The starting design is an 83-residue helical minibinder that lies with its second and third helices against its target, an HTH arsR-type domain-containing protein.

Target sequence: MVRTPNSEPDVFGALSHPARRQMLEVLAEADYSVNEIAGHFAMSRPAVSQHLAILKDAGLVTDRREGRCIYYRMEPLGLKPVIDWVSHYRAFWPKHIEQLENLLDKMDE

Starting design: SEEERIERINKFIDAASEVLDEVEEKIDSDEAEELFFIASEMLEILLDLLEKVDNEEVEERLSKVSSKWIVAFIKLRDKLANQ

Computed backbone of the complex, before any changes:
């Protein structure tokens, strides 16, 4: 029986580079093409594309083709490992649980 | 109805967005970390809901809130690293 090695880029590794974190900040405003994202950085379009590919392989962004352009957006499900990690760090603080329960009650209005 | 379910999900997304706005507003205070954990728990719930909902508007709105969460995470981590 052969155990599959860890062949997928991890989300934490993808977030380790400052430029990739800044690209996700830019994507908080809208879906953007590579050219539009590159306009925010002092780096070449191919370098931006390589960073976006790393983010995509980690599941943090998705792309779609619209005409001649490829647009990127944040993939929410790619954040689950990071959010799970954050939540486990704070899981035993009853104050946070009570505040969340109050917000959920407001959803049922 | 599905319309009512989508509306409730969108209200929860808006609530998470408001908590994240408060994190950034209060980034220099002791409250920012607690608010960020609250928003993180809200987003965890929203991501579980997204797996069960096939709705483009919800997906797009959650994409934006998830990006906002990343921004808040980076700012909070940078604040702690610079102390």
């Amino acid at each position: 029986m052969v155990r599959t090695p860890n062949s997928e880029p991890d989300v934490f590794g993808a977030l380790s580079h400052p430029a990739r974190r800044q690209m996700l900040e830019v994507l908080a405003e809208a879906d953007y093409s590579v050219n539009e994202i590159a306009g925010h950085f002092a780096m070449s379009r191919p370098a931006v594309s390589q960073h976006l590919a790393i983010l995509k392989d980690a599941g943090l962004v998705t792309d779609r083709r619209e005409g001649r352009c490829i647009y990127y957006r944040m993939e929410p499900l790619g954040l689950k490992p990071v959010i799970d990690w954050v939540s486990h760090y704070r899981a035993f603080w009853p104050k946070h649980i009570e505040q969340l329960e109050n917000l959920l009650d407001k959803m049922d209005e | 109805s599905e319309e009512e379910r989508i509306e409730r999900i969108n209200k929860f997304i808006d609530a998470a967005s408001e908590v994240l706005d408060e994190v950034e507003e209060k980034i220099d205070s002791d409250e920012a970390e607690e608010l960020f954990f609250i928003a993180s728990e809200m987003l965890e719930i929203l991501l579980d809901l997204l797996e069960k909902v096939d709705n483009e508007e919800v997906e797009e709105r959650l994409s934006k809130v998830s990006s906002k969460w990343i921004v808040a995470f980076i700012k909070l981590r940078d604040k702690l690293a610079n102390q």

All the structures and binding effects described here are computed predictions, not laboratory measurements.

Binder helix 3 covers a largely hydrophobic surface, where its W69 rests on target L79, V82, I83 and V86, and its I70 sits among target L15, L24, M74 and L79. Binder helix 2 runs alongside, placing F36 and F37 on target V86, and L47 and L50 on target P76. Binder F12, M42 and I45 reach a further stretch of the target, from L100 to M107, while binder E56 forms a salt bridge with target R73. Each trial adds mutations to the best design so far, called the template, and is judged against it.

Trial 1 is F12I/L43Y: essentially no change in predicted binding. In binder helix 1, F12 lies against target L104 and M107, whereas the smaller isoleucine finds no lasting partner. In helix 2, the tyrosine keeps the leucine's contact with target I83 and also reaches L79. A loss and a gain may be cancelling, or neither may matter much. The starting design remains the template.

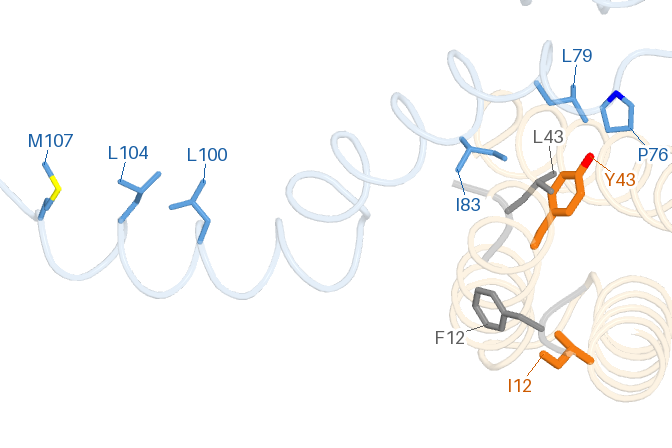
F12I/L43Y, with old side chains in gray, new ones in orange, and target residues including L79, I83, L104 and M107 in blue. Here and below, any dashes link polar atoms that lie close in one sampled model; the description keeps to bonds found in a majority of the models.

In trial 2, the L62R variant, modelled with the target, appears to be a weaker binder. L62, in binder helix 3, rests on target P76, and with arginine there the binder cannot be placed reliably. A long, charged side chain plausibly suits that nonpolar ring poorly. The mutation is dropped.

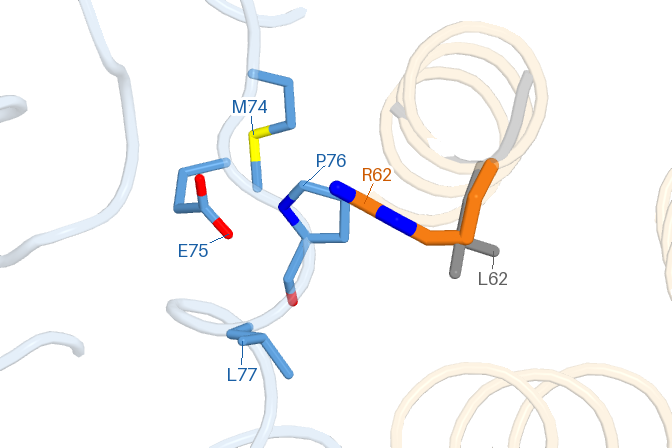
L62R, overlaid on the template's pose, beside target M74, E75, P76 and L77.

Once W69L/V71P is introduced in trial 3, predicted binding becomes weaker. Both positions are in binder helix 3, where W69 spans the target patch from L79 to V86 and V71 touches target E25. The variant has no dependable docking position. Leucine offers much less surface than tryptophan, and proline can disrupt a helix, so either could be responsible, and neither is kept.

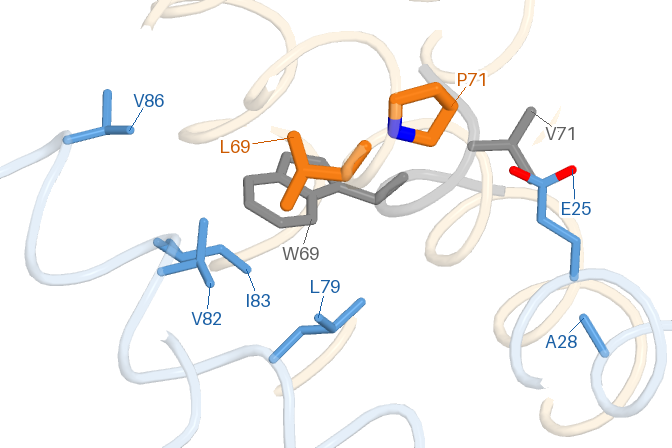
W69L/V71P with target E25, A28, L79, V82, I83 and V86.

Introducing E59D in trial 4 lowers the computed affinity. E59, in binder helix 3, only grazes target R73 and P76, and aspartate keeps its charge while shortening it by one carbon. Even so, the binder's placement becomes uncertain, which such light contacts do not explain. The template is unchanged.

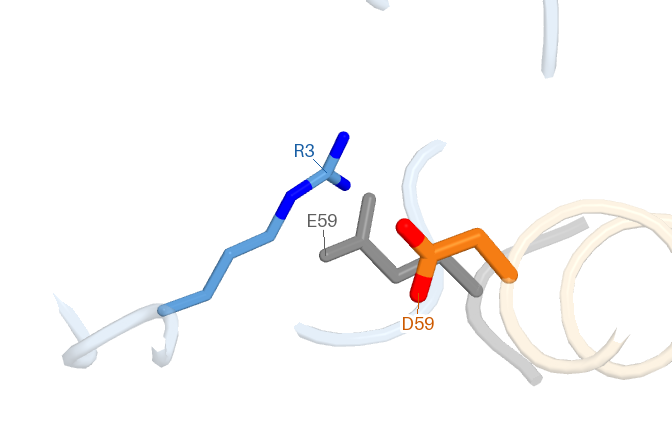
E59D, shown with target R3.

Compared with the template, the S40F/L47W variant of trial 5 ranks lower for predicted binding. In binder helix 2, S40 lies at the fringe of target I83 and V86, while L47 fits against target P76, L77 and K80. The variant yields no trustworthy arrangement of the complex. Both mutations add a bulky aromatic group, so crowding is a reasonable guess, though it cannot be assigned to either site. The pair is discarded.

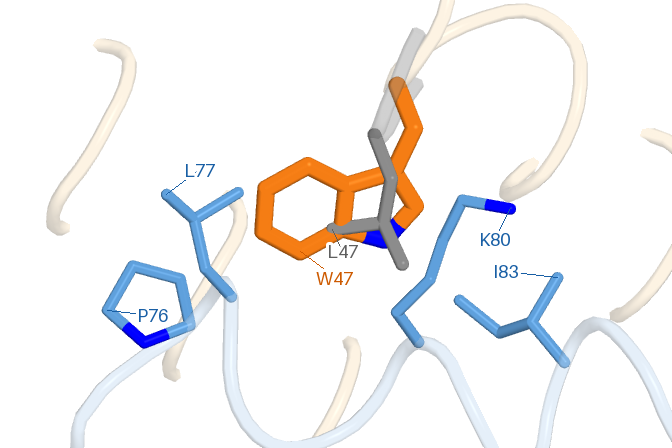
L47W beside target P76, L77, K80 and I83.

Swap in I45Y for trial 6 and the design is expected to bind much like the template. I45, in binder helix 2, touches target L100, but the tyrosine makes no consistent contact. Elsewhere, binder L50 gains target L77, and binder D78 forms a salt bridge with target R21. The lost contact may be dispensable, or these gains may offset it. The template keeps its isoleucine.

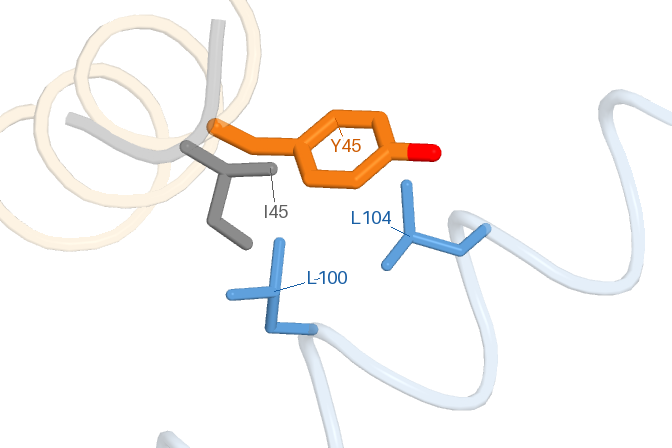
I45Y with target L100 and L104.

Trial 7 is S67P: a far better binder in the prediction. S67, in binder helix 3, touches only target A28, whereas proline also meets target L24 and M74. Binder L50 picks up target L77 as well, although binder S63 loses its hydrogen bond to the backbone of target M74. The likely explanation is that a compact, nonpolar ring fills this hydrophobic spot better than a small hydroxyl group does. Proline usually strains a helix because it lacks the backbone NH needed for hydrogen bonding, but here the fit seems to outweigh any such cost. This variant becomes the template.

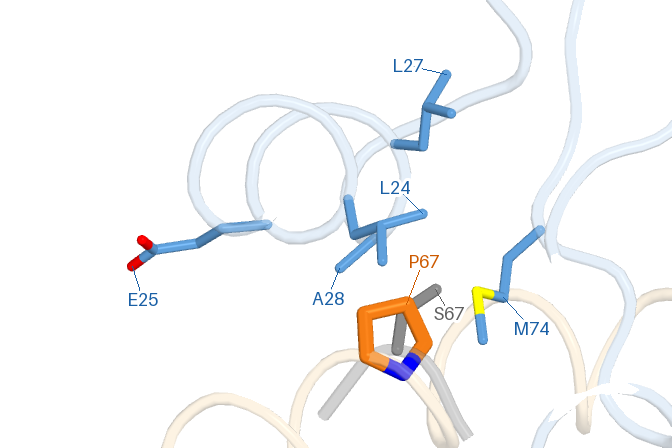
S67P among target L24, E25, L27, A28 and M74.

The K64W variant of trial 8, modelled in the complex, looks like a far weaker binder. In the template, K64 of binder helix 3 lies along target A28, E29 and A30 and forms a salt bridge with target D31, despite the nearby positive charge of target R73. With tryptophan, no binding position can be assigned with confidence. This polar edge probably suits a flexible, charged side chain better than a rigid ring that cannot form the salt bridge. The lysine stays.

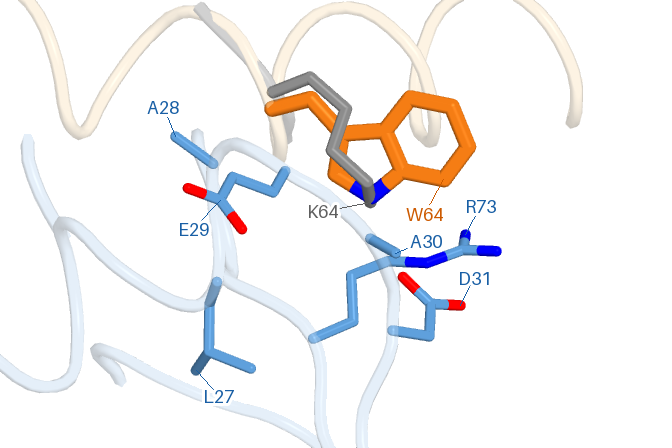
K64W, overlaid on the template's pose, near target A28, E29, A30, D31 and R73.

With E33D in place in trial 9, the design becomes a weaker predicted binder. In the current template, E33 of binder helix 2 both leans on target W93 and hydrogen-bonds to it. Aspartate holds neither interaction, and binder I70 also loses touch with target L24. Since the charge is the same, the shorter reach is the likely problem. The mutation is not carried forward.

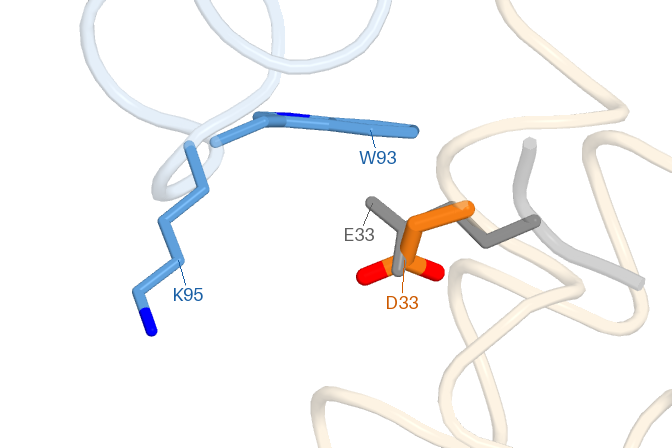
E33D with target W93 and K95.

Introducing F37M/L43V in trial 10 sharply reduces the predicted affinity. In binder helix 2, F37 lies against target V86 and R90, and methionine keeps the former but trades the latter for target W93. Valine at binder position 43 still touches target I83. Meanwhile, binder E33 stops resting on target W93, and binder S66 leaves target P76. Losing the aromatic ring could loosen the fit, and β-branched valine is a poorer helix former than leucine, but the two effects cannot be separated. Neither mutation is retained.

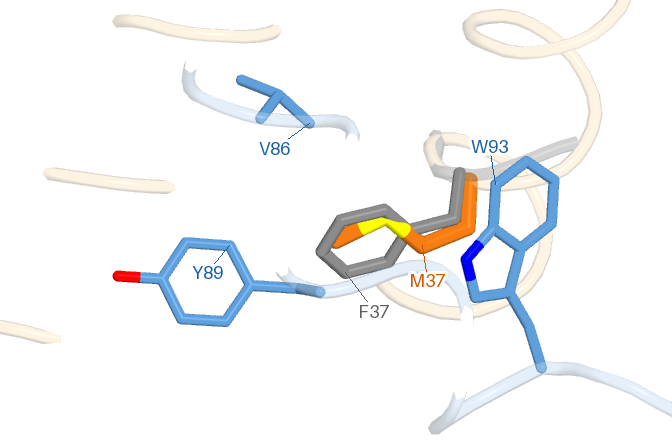
F37M near target V86, Y89 and W93, with the old binder overlaid on the new pose.

Set against the template, the E34D/L43M variant of trial 11 ranks higher for computed binding. Both sites are in binder helix 2. The template's E34 forms a salt bridge with target R90, while aspartate has no stable partner in this model. Methionine only brushes target I83, which the leucine contacts more fully. These diminished contacts do not account for the improvement, and neither mutation can be credited alone. Both join S67P in the template.

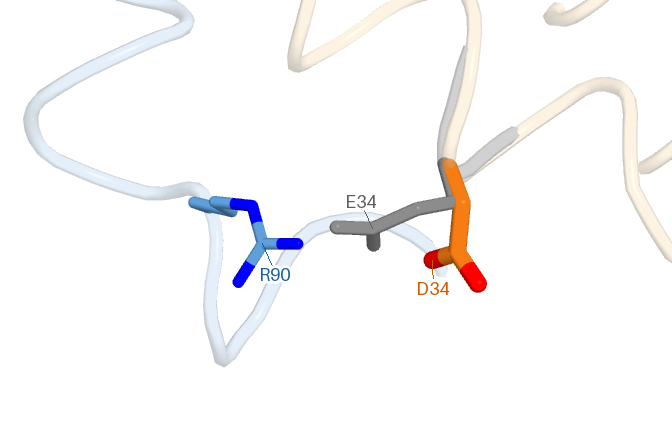
E34D and target R90, with the old binder overlaid on the new pose.

Swap in E59S/I70L for trial 12 and the design ends up with weaker predicted binding. In binder helix 3, E59 now sits near the like-charged target E75, and serine removes that pairing but makes only glancing contact with target R73 and P76. Leucine at binder position 70 keeps target L15, L24 and L79 but loses M74. Its different branching may fit less well, or the serine may be at fault, and the contacts do not settle which. The template stands.

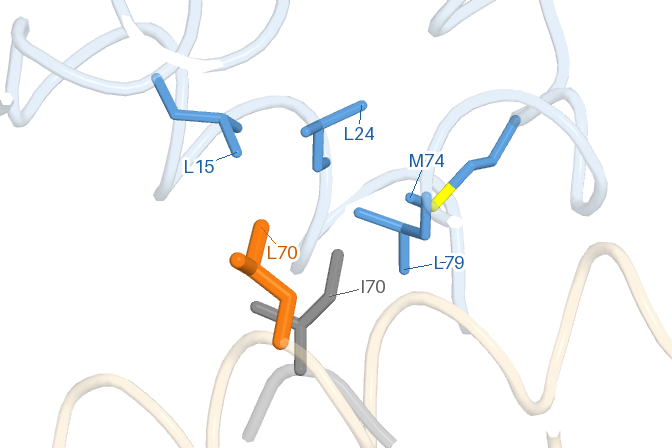
I70L among target L15, L24, M74 and L79.

Trial 13 is D48W: a worse binder, as modelled. D48, in binder helix 2, forms a salt bridge with target K80. Tryptophan gives this up and settles against nothing on the target, although binder F73 gains target V82 elsewhere. Trading a charge pair for an unpartnered hydrophobic ring is the probable cost, and the aspartate stays.

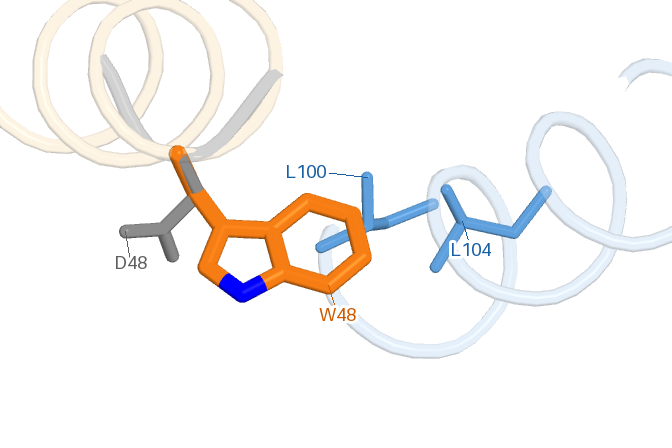
D48W with target L100 and L104, the old binder overlaid on the new pose.

In trial 14, the modelled L50M/I70V variant seems about equal to the template as a binder. In binder helix 2, methionine preserves the leucine's contacts with target P76 and L77. In helix 3, valine keeps target L15, L24 and L79 but loses M74, as leucine does in trial 12, so losing that contact need not weaken predicted binding. New contacts from binder F37 to target H96 and from binder F73 to target V82 may compensate. The template does not change.

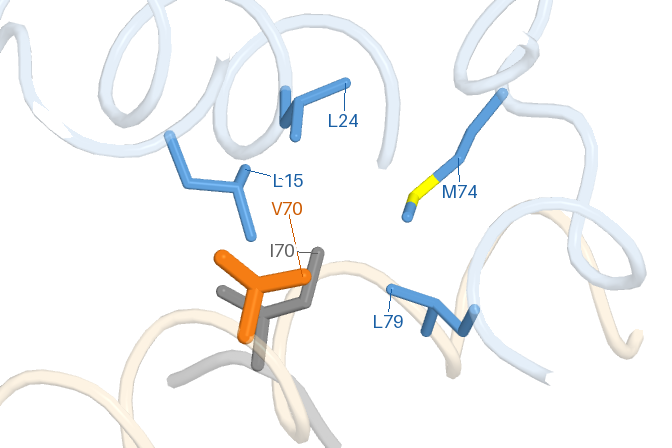
I70V among target L15, L24, M74 and L79.

Once E59H/L62V is introduced in trial 15, the design is predicted to bind more tightly. In binder helix 3, histidine replaces the glutamate that sits close to the negative target E75. It hydrogen-bonds to target R73 and E75 and rests against R73 and P76. Valine at binder position 62 maintains the contact with target P76. Binder L47 also gains target L79, while binder E60 and S63 lose target R73. Replacing charge repulsion with hydrogen bonds is an appealing explanation, but the histidine is not tested without the valine. Both enter the template.

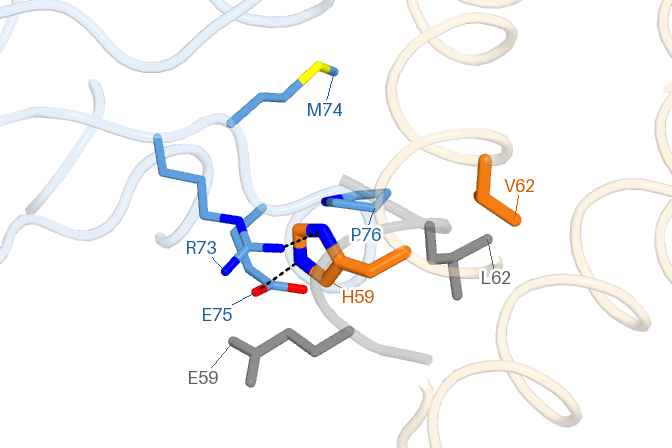
E59H/L62V beside target R73, M74, E75 and P76.

Judged against that template, the H59Y/S63H variant of trial 16 ranks far lower for predicted binding. In binder helix 3, tyrosine keeps the hydrogen bond to target E75 and the contact with P76, but lets go of target R73. The new histidine at binder position 63 hydrogen-bonds to target R73 and the backbone of M74. However, the salt bridges from binder E51 to target K80 and from binder E56 to target R73 disappear, and binder V62 leaves target P76. Two larger side chains a helical turn apart may displace their neighbours, costing more than the new bonds provide. Neither is kept.

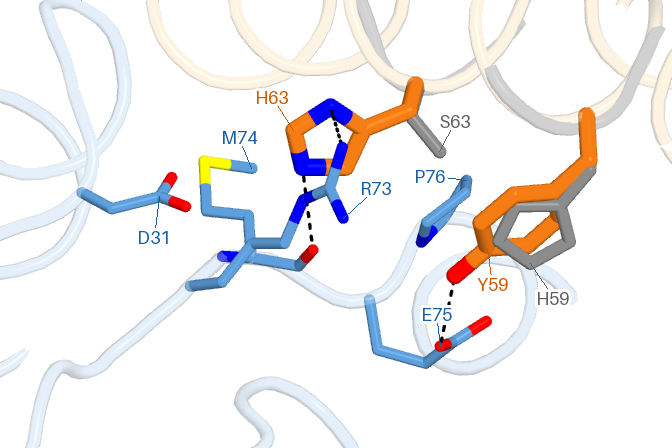
H59Y/S63H near target R73, M74, E75 and P76, with the old binder overlaid on the new pose.

The best design overall is the one from trial 15, which carries E34D/L43M/E59H/L62V/S67P and is predicted to bind far better than the starting design.

Final design: SEEERIERINKFIDAASEVLDEVEEKIDSDEAEDLFFIASEMMEILLDLLEKVDNEEVHERVSKVSPKWIVAFIKLRDKLANQ

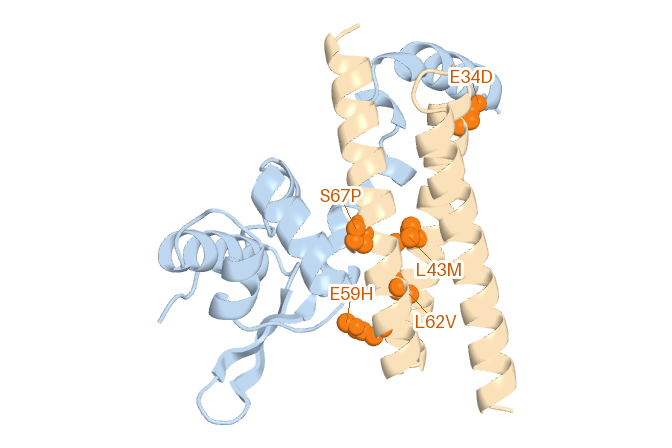
The whole final complex, with the target in pale blue, the binder in pale orange and the mutated side chains as orange spheres.

The predictions favor a binder that covers this target's hydrophobic surface with closely fitting side chains. The clearest single gain is proline at binder position 67, against target A28 and M74. Nearby, binder I70 meets target L15 and L79, and valine appears tolerable there, at least alongside L50M. The binder's aromatic F36, F37, W69 and F73 gather around target V86, while its aliphatic L47, L50 and V62 surround target P76.

At the edges, the predictions favor polar residues with suitable charge and reach: glutamate at binder position 33, aspartate at 48 and lysine at 64. The final model also pairs binder D34, E51 and E56 with target R90, K80 and R73, respectively, although the first of these bridges is absent in trial 11. Histidine at binder position 59, facing target R73 and E75, is favored together with V62, as is D34 together with M43. The changes to avoid are arginine at binder position 62, tryptophan in place of a salt-bridging residue, and shortening E33 or E59 to aspartate. With less certainty, because the mutations come in pairs, the predictions also argue against removing the rings of binder F37 or W69 and against adding bulk at binder positions 40, 47 or 63.